Scientist: The target is the ribonuclease VapC from Clostridia. Where does the nanobody sit?

Colleague: On a mostly helical surface with a few loop residues. All the structures and changes in binding here come from computation, not measurement.

Scientist: The target sequence is: MKVFVDTGLWFAYLVRSDQHHDEAAQVMLSLQAEGTLLITSDLILSETYTLLMRKLNTKAALQFLDIIKQQVEEGFTEIIWVDKEILQEARRLLEKFSDHSLTLADATSAAILRLNNIPRIATFDRHFKTVLTH

The starting nanobody is: EVQLVESGGGLVQTGGSLRLSCTASGSISRFYKIGWYRQVPGTQYELVAGIGAFDRLKYEDSVKGRFTISRDNAKNTLYLQMNSLKPEDTGMYYCAGLALGDEPPSWGQGTQVTVSS

The predicted pose of the binder on its target:
């Protein structure tokens, strides 16, 4: 089974002091126990790197990239490159939900879920329910 | 700064068992990567067993099935249960951990394991 993981989930899992850390850790443990393939995108990696760099330091952000590289090498995580088709769908979603302050990373994540028929997202962002039902 | 202190090393006969402990001066759960390393004289440090991101376990091939790593967050202690010990397991064993945003890794002082014939 495949689950998309967004910036908020990666950050909360990795940053022990985050208010959502315990919940993120439990979600990740459950997904690992199910043998779930974690899906993410290059835009989520960029956003997560930047957030870690700003909230902690560059070393933490680089460690995140090392962790993802190892996850991909071991077959637990797959990265989807955002291409022209994904960007076109993401723009449609950004326009449709222009009053929701969606980031490009959010919109491309929703586009990936729709275009690749990925049934689940691990996130703390309730905007995804709204976007994914339209 | 979190300090790591190893204990449980010693002299044991081939086929014997030892349990190493590594106690952290603070929360051991802060380390996203923590494990046991050993150094045999004349060699590099090698990972023996580790707990990485997502609590994934790794073991060096030569110790698989004989050694078990575990962590007790309530006691802030990392363990290495070493069974079916062989003379080639002789060496200095170190606990080392890496917290997000920190470098270099935190290292303990080491504990000697000697396996006699």
């Amino acid at each position: 089974m495949k689950v998309f993981v967004d910036t908020g989930l990666w950050f909360a899992y990795l940053v022990r002091s985050d208010q959502h850390h315990d919940e993120a850790a439990q979600v990740m443990l459950s997904l690992q126990a199910e043998g779930t393939l974690l899906i993410t995108s290059d835009l989520i990696l960029s956003e997560t790197y930047t957030l870690l760099m700003r909230k902690l330091n560059t070393k933490a952000a680089l460690q995140f990239l090392d962790i993802i590289k190892q996850q991909v090498e071991e077959g637990f995580t797959e990265i989807i490159w955002v291409d022209k088709e994904i960007l076109q769908e993401a723009r449609r979603l950004l326009e449709k939900f222009s009053d929701h302050s969606l980031t490009l990373a959010d919109a491309t994540s929703a586009a990936i879920l729709r275009l690749n028929n990925i049934p689940r997202i691990a996130t703390f962002d309730r905007h995804f329910k709204t976007v994914l039902t339209h | 700064e979190v300090q790591l202190v190893e204990s449980g090393g010693g002299l044991v006969q081939t086929g014997g068992s030892l349990r190493l402990s590594c106690t952290a001066s603070g929360s051991i759960s802060r380390f996203y990567k923590i494990g046991w390393y050993r150094q045999v004289p004349g060699t590099q440090y090698e990972l023996v067993a580790g707990i990485g991101a997502f609590d994934r376990l790794k073991y060096e091939d030569s110790v698989k099935g004989r050694f078990t790593i575990s962590r007790d967050n309530a006691k802030n202690t990392l363990y290495l249960q070493m069974n079916s010990l062989k003379p080639e397991d002789t060496g200095m064993y170190y606990c080392a951990g890496l917290a997000l945003g920190d470098e270099p890794p935190s290292w303990g002082q080491g504990t000697q394991v000697t396996v006699s014939s």

Numbering is sequential along each chain, with no antibody scheme. What happens with the binder mutations Ser29 to Trp and Arg56 to Val?

Colleague: Ser29, in CDR1, grazes target Arg16. Arg56, in CDR2, hydrogen-bonds to target Gln32 and Gln71 and rests against Phe76. The mutant ranks far lower, with no reliable pose. Valine probably cannot span arginine's contacts, though either mutation could be responsible.

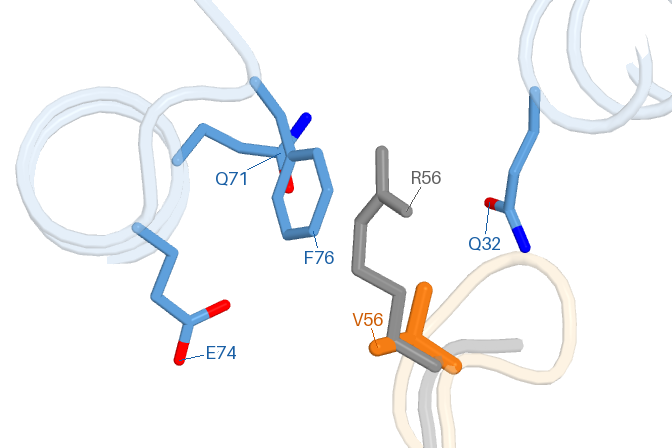
Arg56 to Val, overlaid on the earlier pose, with the old side chain gray, the new orange, and target Gln32, Gln71 and Phe76 blue. Each close-up shows one of several predicted models, with close polar atoms joined by dashes; the description keeps to bonds found in a majority of the models.

Scientist: And Ser27 to Thr with Gly101 to Ser?

Colleague: Ser27, in CDR1, has no stable contact, while the backbone of Gly101, in CDR3, hydrogen-bonds to target Asn57 and Gln63. This ranks far lower. Its placement is uncertain; perhaps a side chain at 101 crowds those bonds.

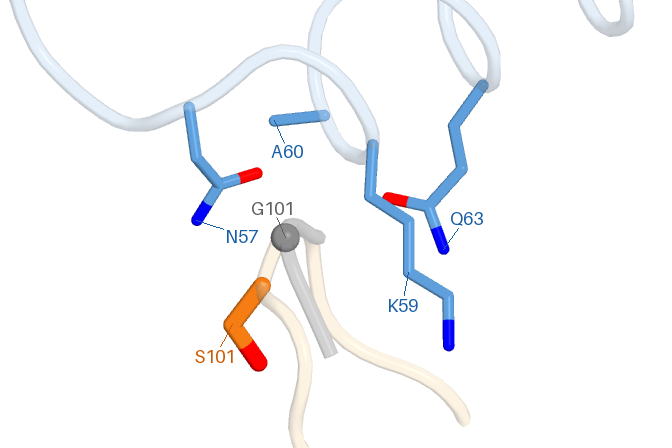
Gly101 to Ser, near target Asn57 and Gln63.

Scientist: What about Ser27 to Tyr and Gly101 to Arg?

Colleague: Replacing the same two residues again ranks far lower. No convincing pose emerges, and arginine may be too bulky where glycine approaches the target.

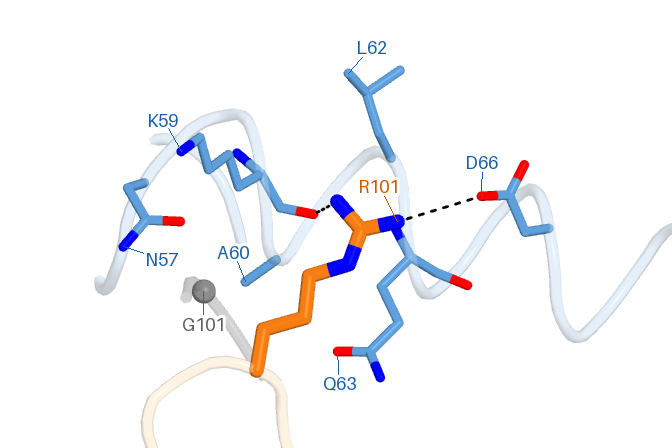
Gly101 to Arg, near target Asn57, Lys59 and Gln63.

Scientist: Ser27 to Asp with Leu100 to Tyr?

Colleague: Leu100, in CDR3, nestles against target Leu14 and Ala60. The mutant ranks lower. Asp27 forms a salt bridge with target Arg16 and tyrosine reaches further, to target Leu52, Leu56 and Gln63, but Gly101 loses its bond to target Asn57. The larger ring may displace the loop.

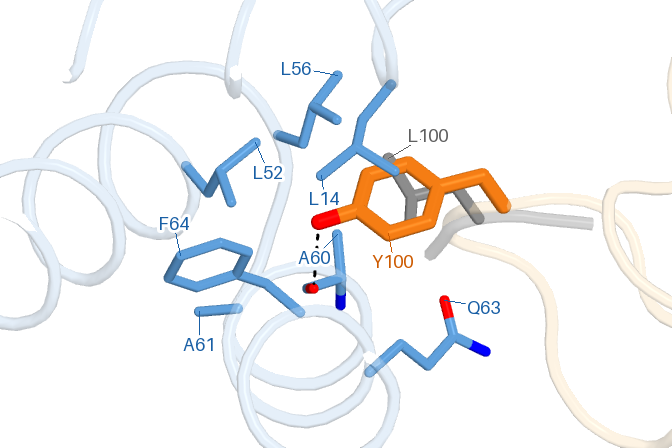
Leu100 to Tyr, among target Leu14, Leu52, Leu56 and Ala60.

Scientist: How do Ser29 to Thr and Arg30 to Glu fare?

Colleague: Both original residues skim target Arg16, and the ranking hardly moves, so the starting design remains the current lead. Thr29 hydrogen-bonds to that arginine and Glu30 lies against it, but water may compete for such contacts.

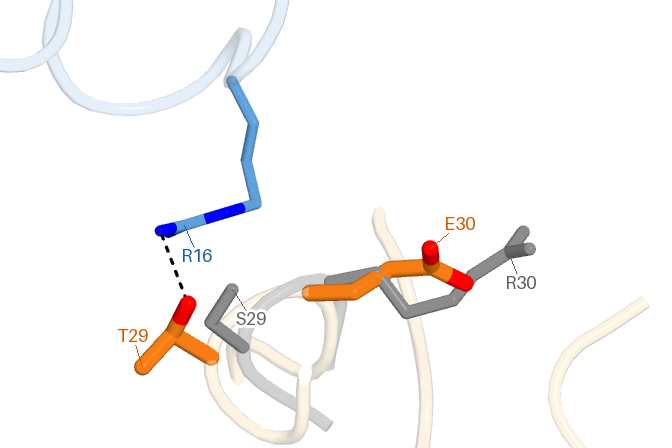
Ser29 to Thr and Arg30 to Glu, beside target Arg16.

Scientist: Ser29 to Arg and Phe54 to Ile?

Colleague: Ser29 brushes target Arg16. Phe54, in CDR2, sits among target Trp10, Tyr13, Met28 and Gln71, with a backbone hydrogen bond to Tyr13. This pair ranks far lower and has no dependable pose. Isoleucine may fill the aromatic patch poorly, and Arg29 could repel target Arg16.

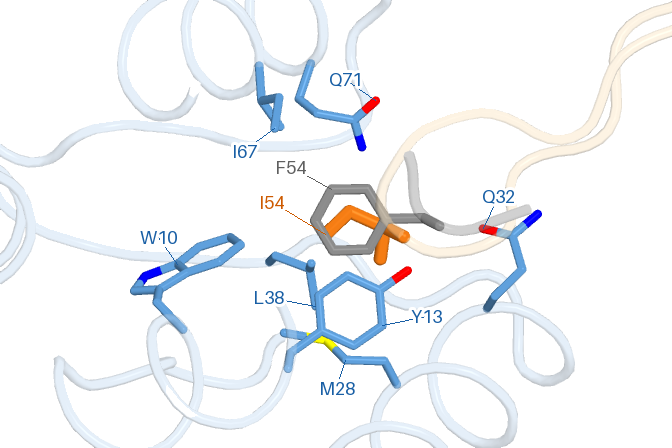
Phe54 to Ile, among target Trp10, Tyr13 and Met28.

Scientist: What of Arg30 to Asp with Pro104 to Asp?

Colleague: Arg30 only grazes target Arg16, and Pro104, in CDR3, has no lasting contact. The mutant ranks higher and becomes the current lead. Neither aspartate gains a contact, and binder Glu103 eases off target Lys59, so the contacts don't explain the improvement.

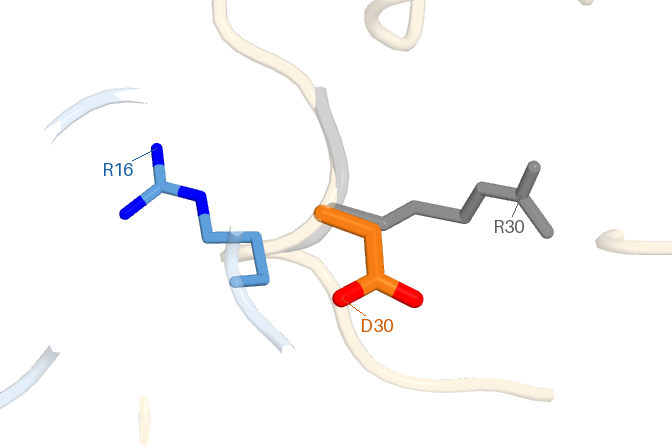
Arg30 to Asp, beside target Arg16.

Scientist: From there, Asp30 to Arg and Asp104 to Thr?

Colleague: Asp30 skims target Arg16, and Asp104 has no steady partner. The result is about level with the current lead, which stays. Contacts are unchanged, suggesting that neither aspartate is specifically required.

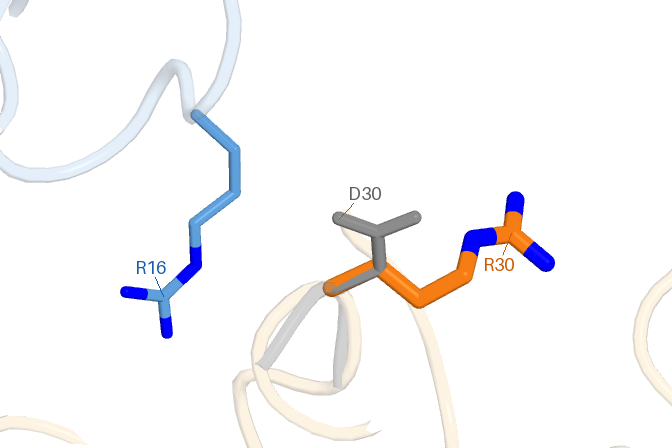
Asp30 to Arg, beside target Arg16.

Scientist: Tyr32 to Glu with Arg56 to Ile?

Colleague: Tyr32, in CDR1, leans on target Gln63 and Ile67, while Arg56 bonds to target Gln71 and rests on Phe76. Replacing both ranks far lower, leaving the pose uncertain. Lost packing is a plausible cause, but the two effects cannot be separated.

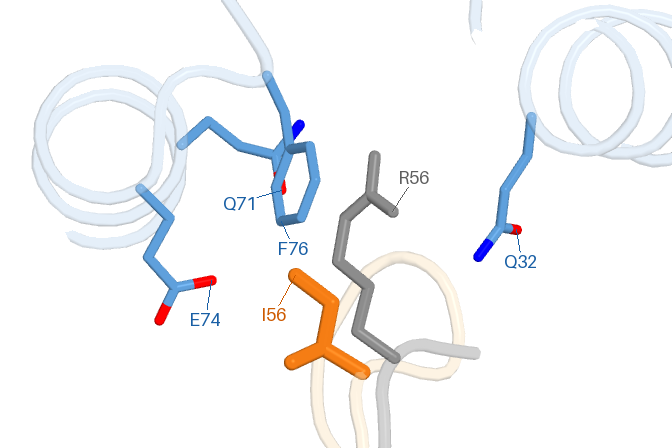
Arg56 to Ile, near target Gln71 and Phe76.

Scientist: And Ser29 to Asp with Asp30 to Arg?

Colleague: In the current lead, Ser29 has a backbone hydrogen bond to target Arg16, which Asp30 brushes. The mutant roughly ties and is not kept. Asp29 makes a salt bridge with that arginine, perhaps only trading one polar contact for another.

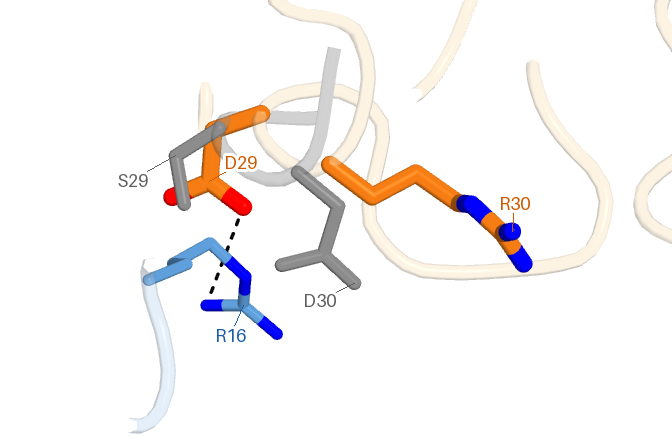
Ser29 to Asp and Asp30 to Arg, beside target Arg16.

Scientist: What about Asp30 to His and Tyr32 to His?

Colleague: Asp30 grazes target Arg16, and Tyr32 covers target Gln63 and Ile67. This one ranks lower. His30 stays marginal and His32 scarcely reaches tyrosine's partners, so the smaller, more polar ring probably gives up useful packing.

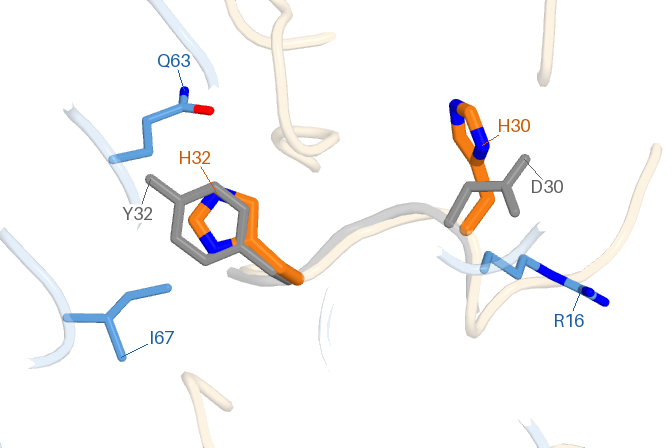
Tyr32 to His and Asp30 to His, with target Arg16, Gln63 and Ile67.

Scientist: Asp30 to Trp and Asp55 to Ile?

Colleague: Both make glancing contacts, Asp30 with target Arg16 and Asp55, in CDR2, with target Tyr13 and Leu29. The ranking is lower. Trp30 lies against target Arg16, while Ile55 only brushes target Leu29 and Gln32. These hydrophobic groups may remain too exposed to help.

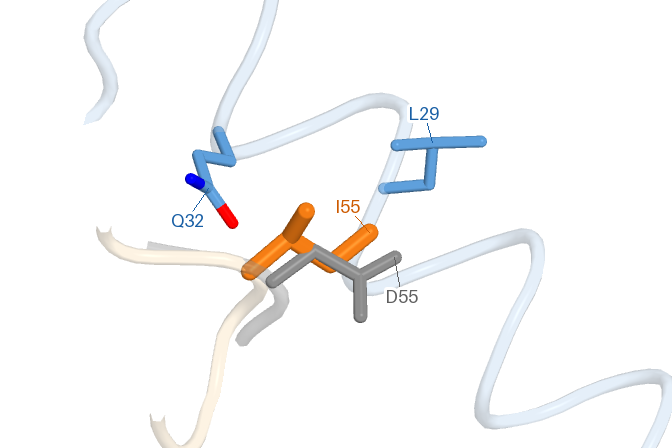
Asp55 to Ile, near target Leu29 and Gln32.

Scientist: How about Arg56 to Asn with Asp102 to Glu?

Colleague: Arg56 engages target Gln71 and Phe76, and Asp102, in CDR3, bonds through its backbone to target Gln63. The mutant ranks lower. Glu102 keeps that bond, but Asn56 swaps arginine's contacts for a hydrogen bond to target Glu74, making the shorter side chain at 56 the likelier cause.

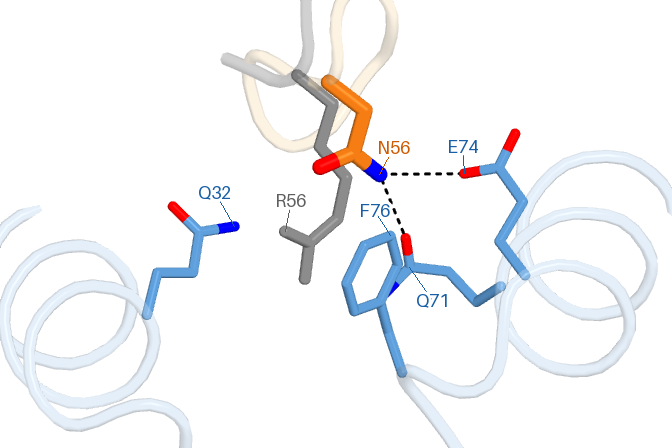
Arg56 to Asn, near target Gln71, Glu74 and Phe76.

Scientist: Asp30 to Glu and Gly101 to Ala?

Colleague: Asp30 skims target Arg16, and Gly101 bonds to target Asn57 and Gln63. The pair ranks far lower, without a trustworthy pose. Glu30 is tolerated in an earlier mutant, so even a methyl group at 101 may be too much.

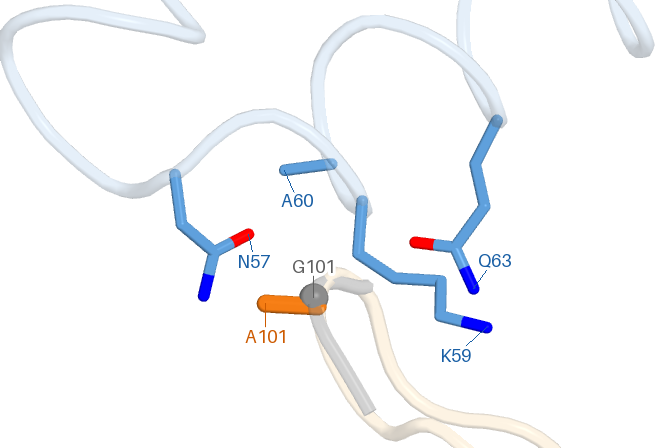
Gly101 to Ala, near target Asn57 and Gln63.

Scientist: And Phe54 to Ile together with Gly101 to Ser?

Colleague: Phe54 occupies the patch around target Trp10, and Gly101 holds target Asn57 and Gln63. This ranks far lower too. It cannot be placed reliably, like the earlier mutants carrying either mutation.

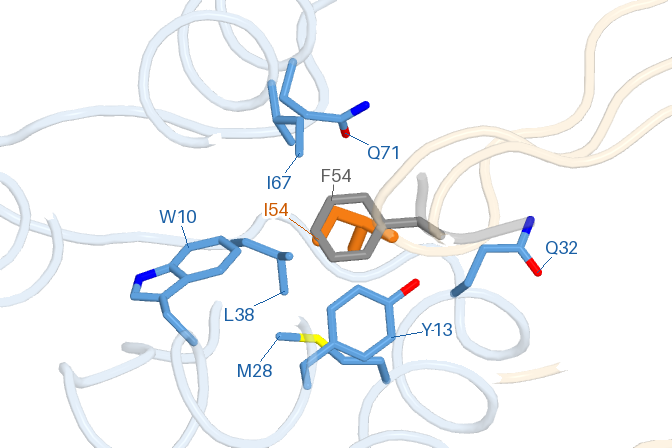
Phe54 to Ile, among target Trp10, Tyr13 and Met28.

Scientist: What about Gly52 to Asp with Glu103 to Asp?

Colleague: Gly52, in CDR2, has no stable contact, and Glu103, in CDR3, grazes target Lys59. The mutant ranks higher and becomes the current lead. Asp103 stays marginal, and Asp52 sits near the like charge of target Glu74. However, binder Lys58 gains a salt bridge to that glutamate, Leu100 reaches target Leu56, and the backbone bond to target Tyr13 passes from Phe54 to Ala53. These adjustments may outweigh the repulsion, though neither mutation can be credited alone.

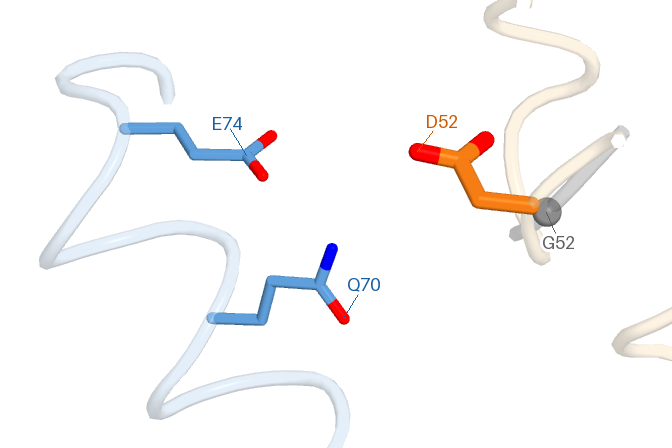
Gly52 to Asp, near target Gln70 and Glu74.

Scientist: Which design is best overall?

Colleague: That one, carrying Arg30 to Asp, Gly52 to Asp, Glu103 to Asp and Pro104 to Asp. It ranks far higher than the start, with moderate confidence in its predicted interface.

Its sequence is: EVQLVESGGGLVQTGGSLRLSCTASGSISDFYKIGWYRQVPGTQYELVAGIDAFDRLKYEDSVKGRFTISRDNAKNTLYLQMNSLKPEDTGMYYCAGLALGDDDPSWGQGTQVTVSS

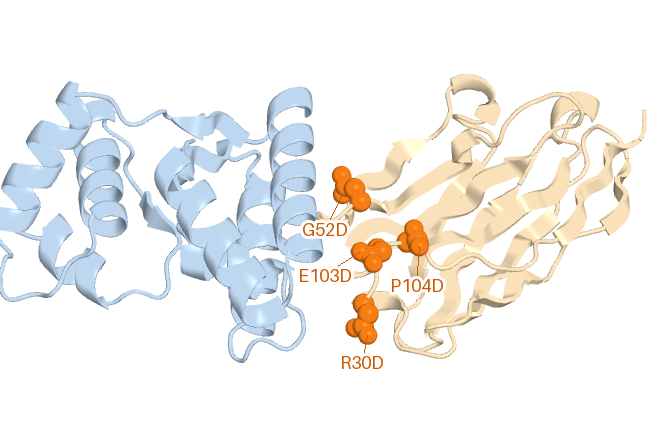
The final complex, with the target pale blue, the binder pale orange and the mutated side chains as orange spheres.

Scientist: So what does this target want from a binder?

Colleague: The predictions favor aromatic Phe54 against target Trp10, Tyr13 and Met28, Tyr32 over target Gln63 and Ile67, and a long Arg56 reaching target Gln71 and Phe76. In CDR3 they favor aliphatic Leu100 beside target Leu14 and Ala60, with Gly101 and Asp102 supplying backbone hydrogen bonds. The best design also places aspartates around this core and pairs Lys58 with target Glu74.

Because the mutations come in pairs, preferences at single positions are inferences. Still, the predictions argue against a side chain at 101, a bulky ring at 100, smaller residues at 32, 54 or 56, and hydrophobic replacements at 30 and 55 together. Extra contacts with target Arg16 bring no evident gain in predicted binding.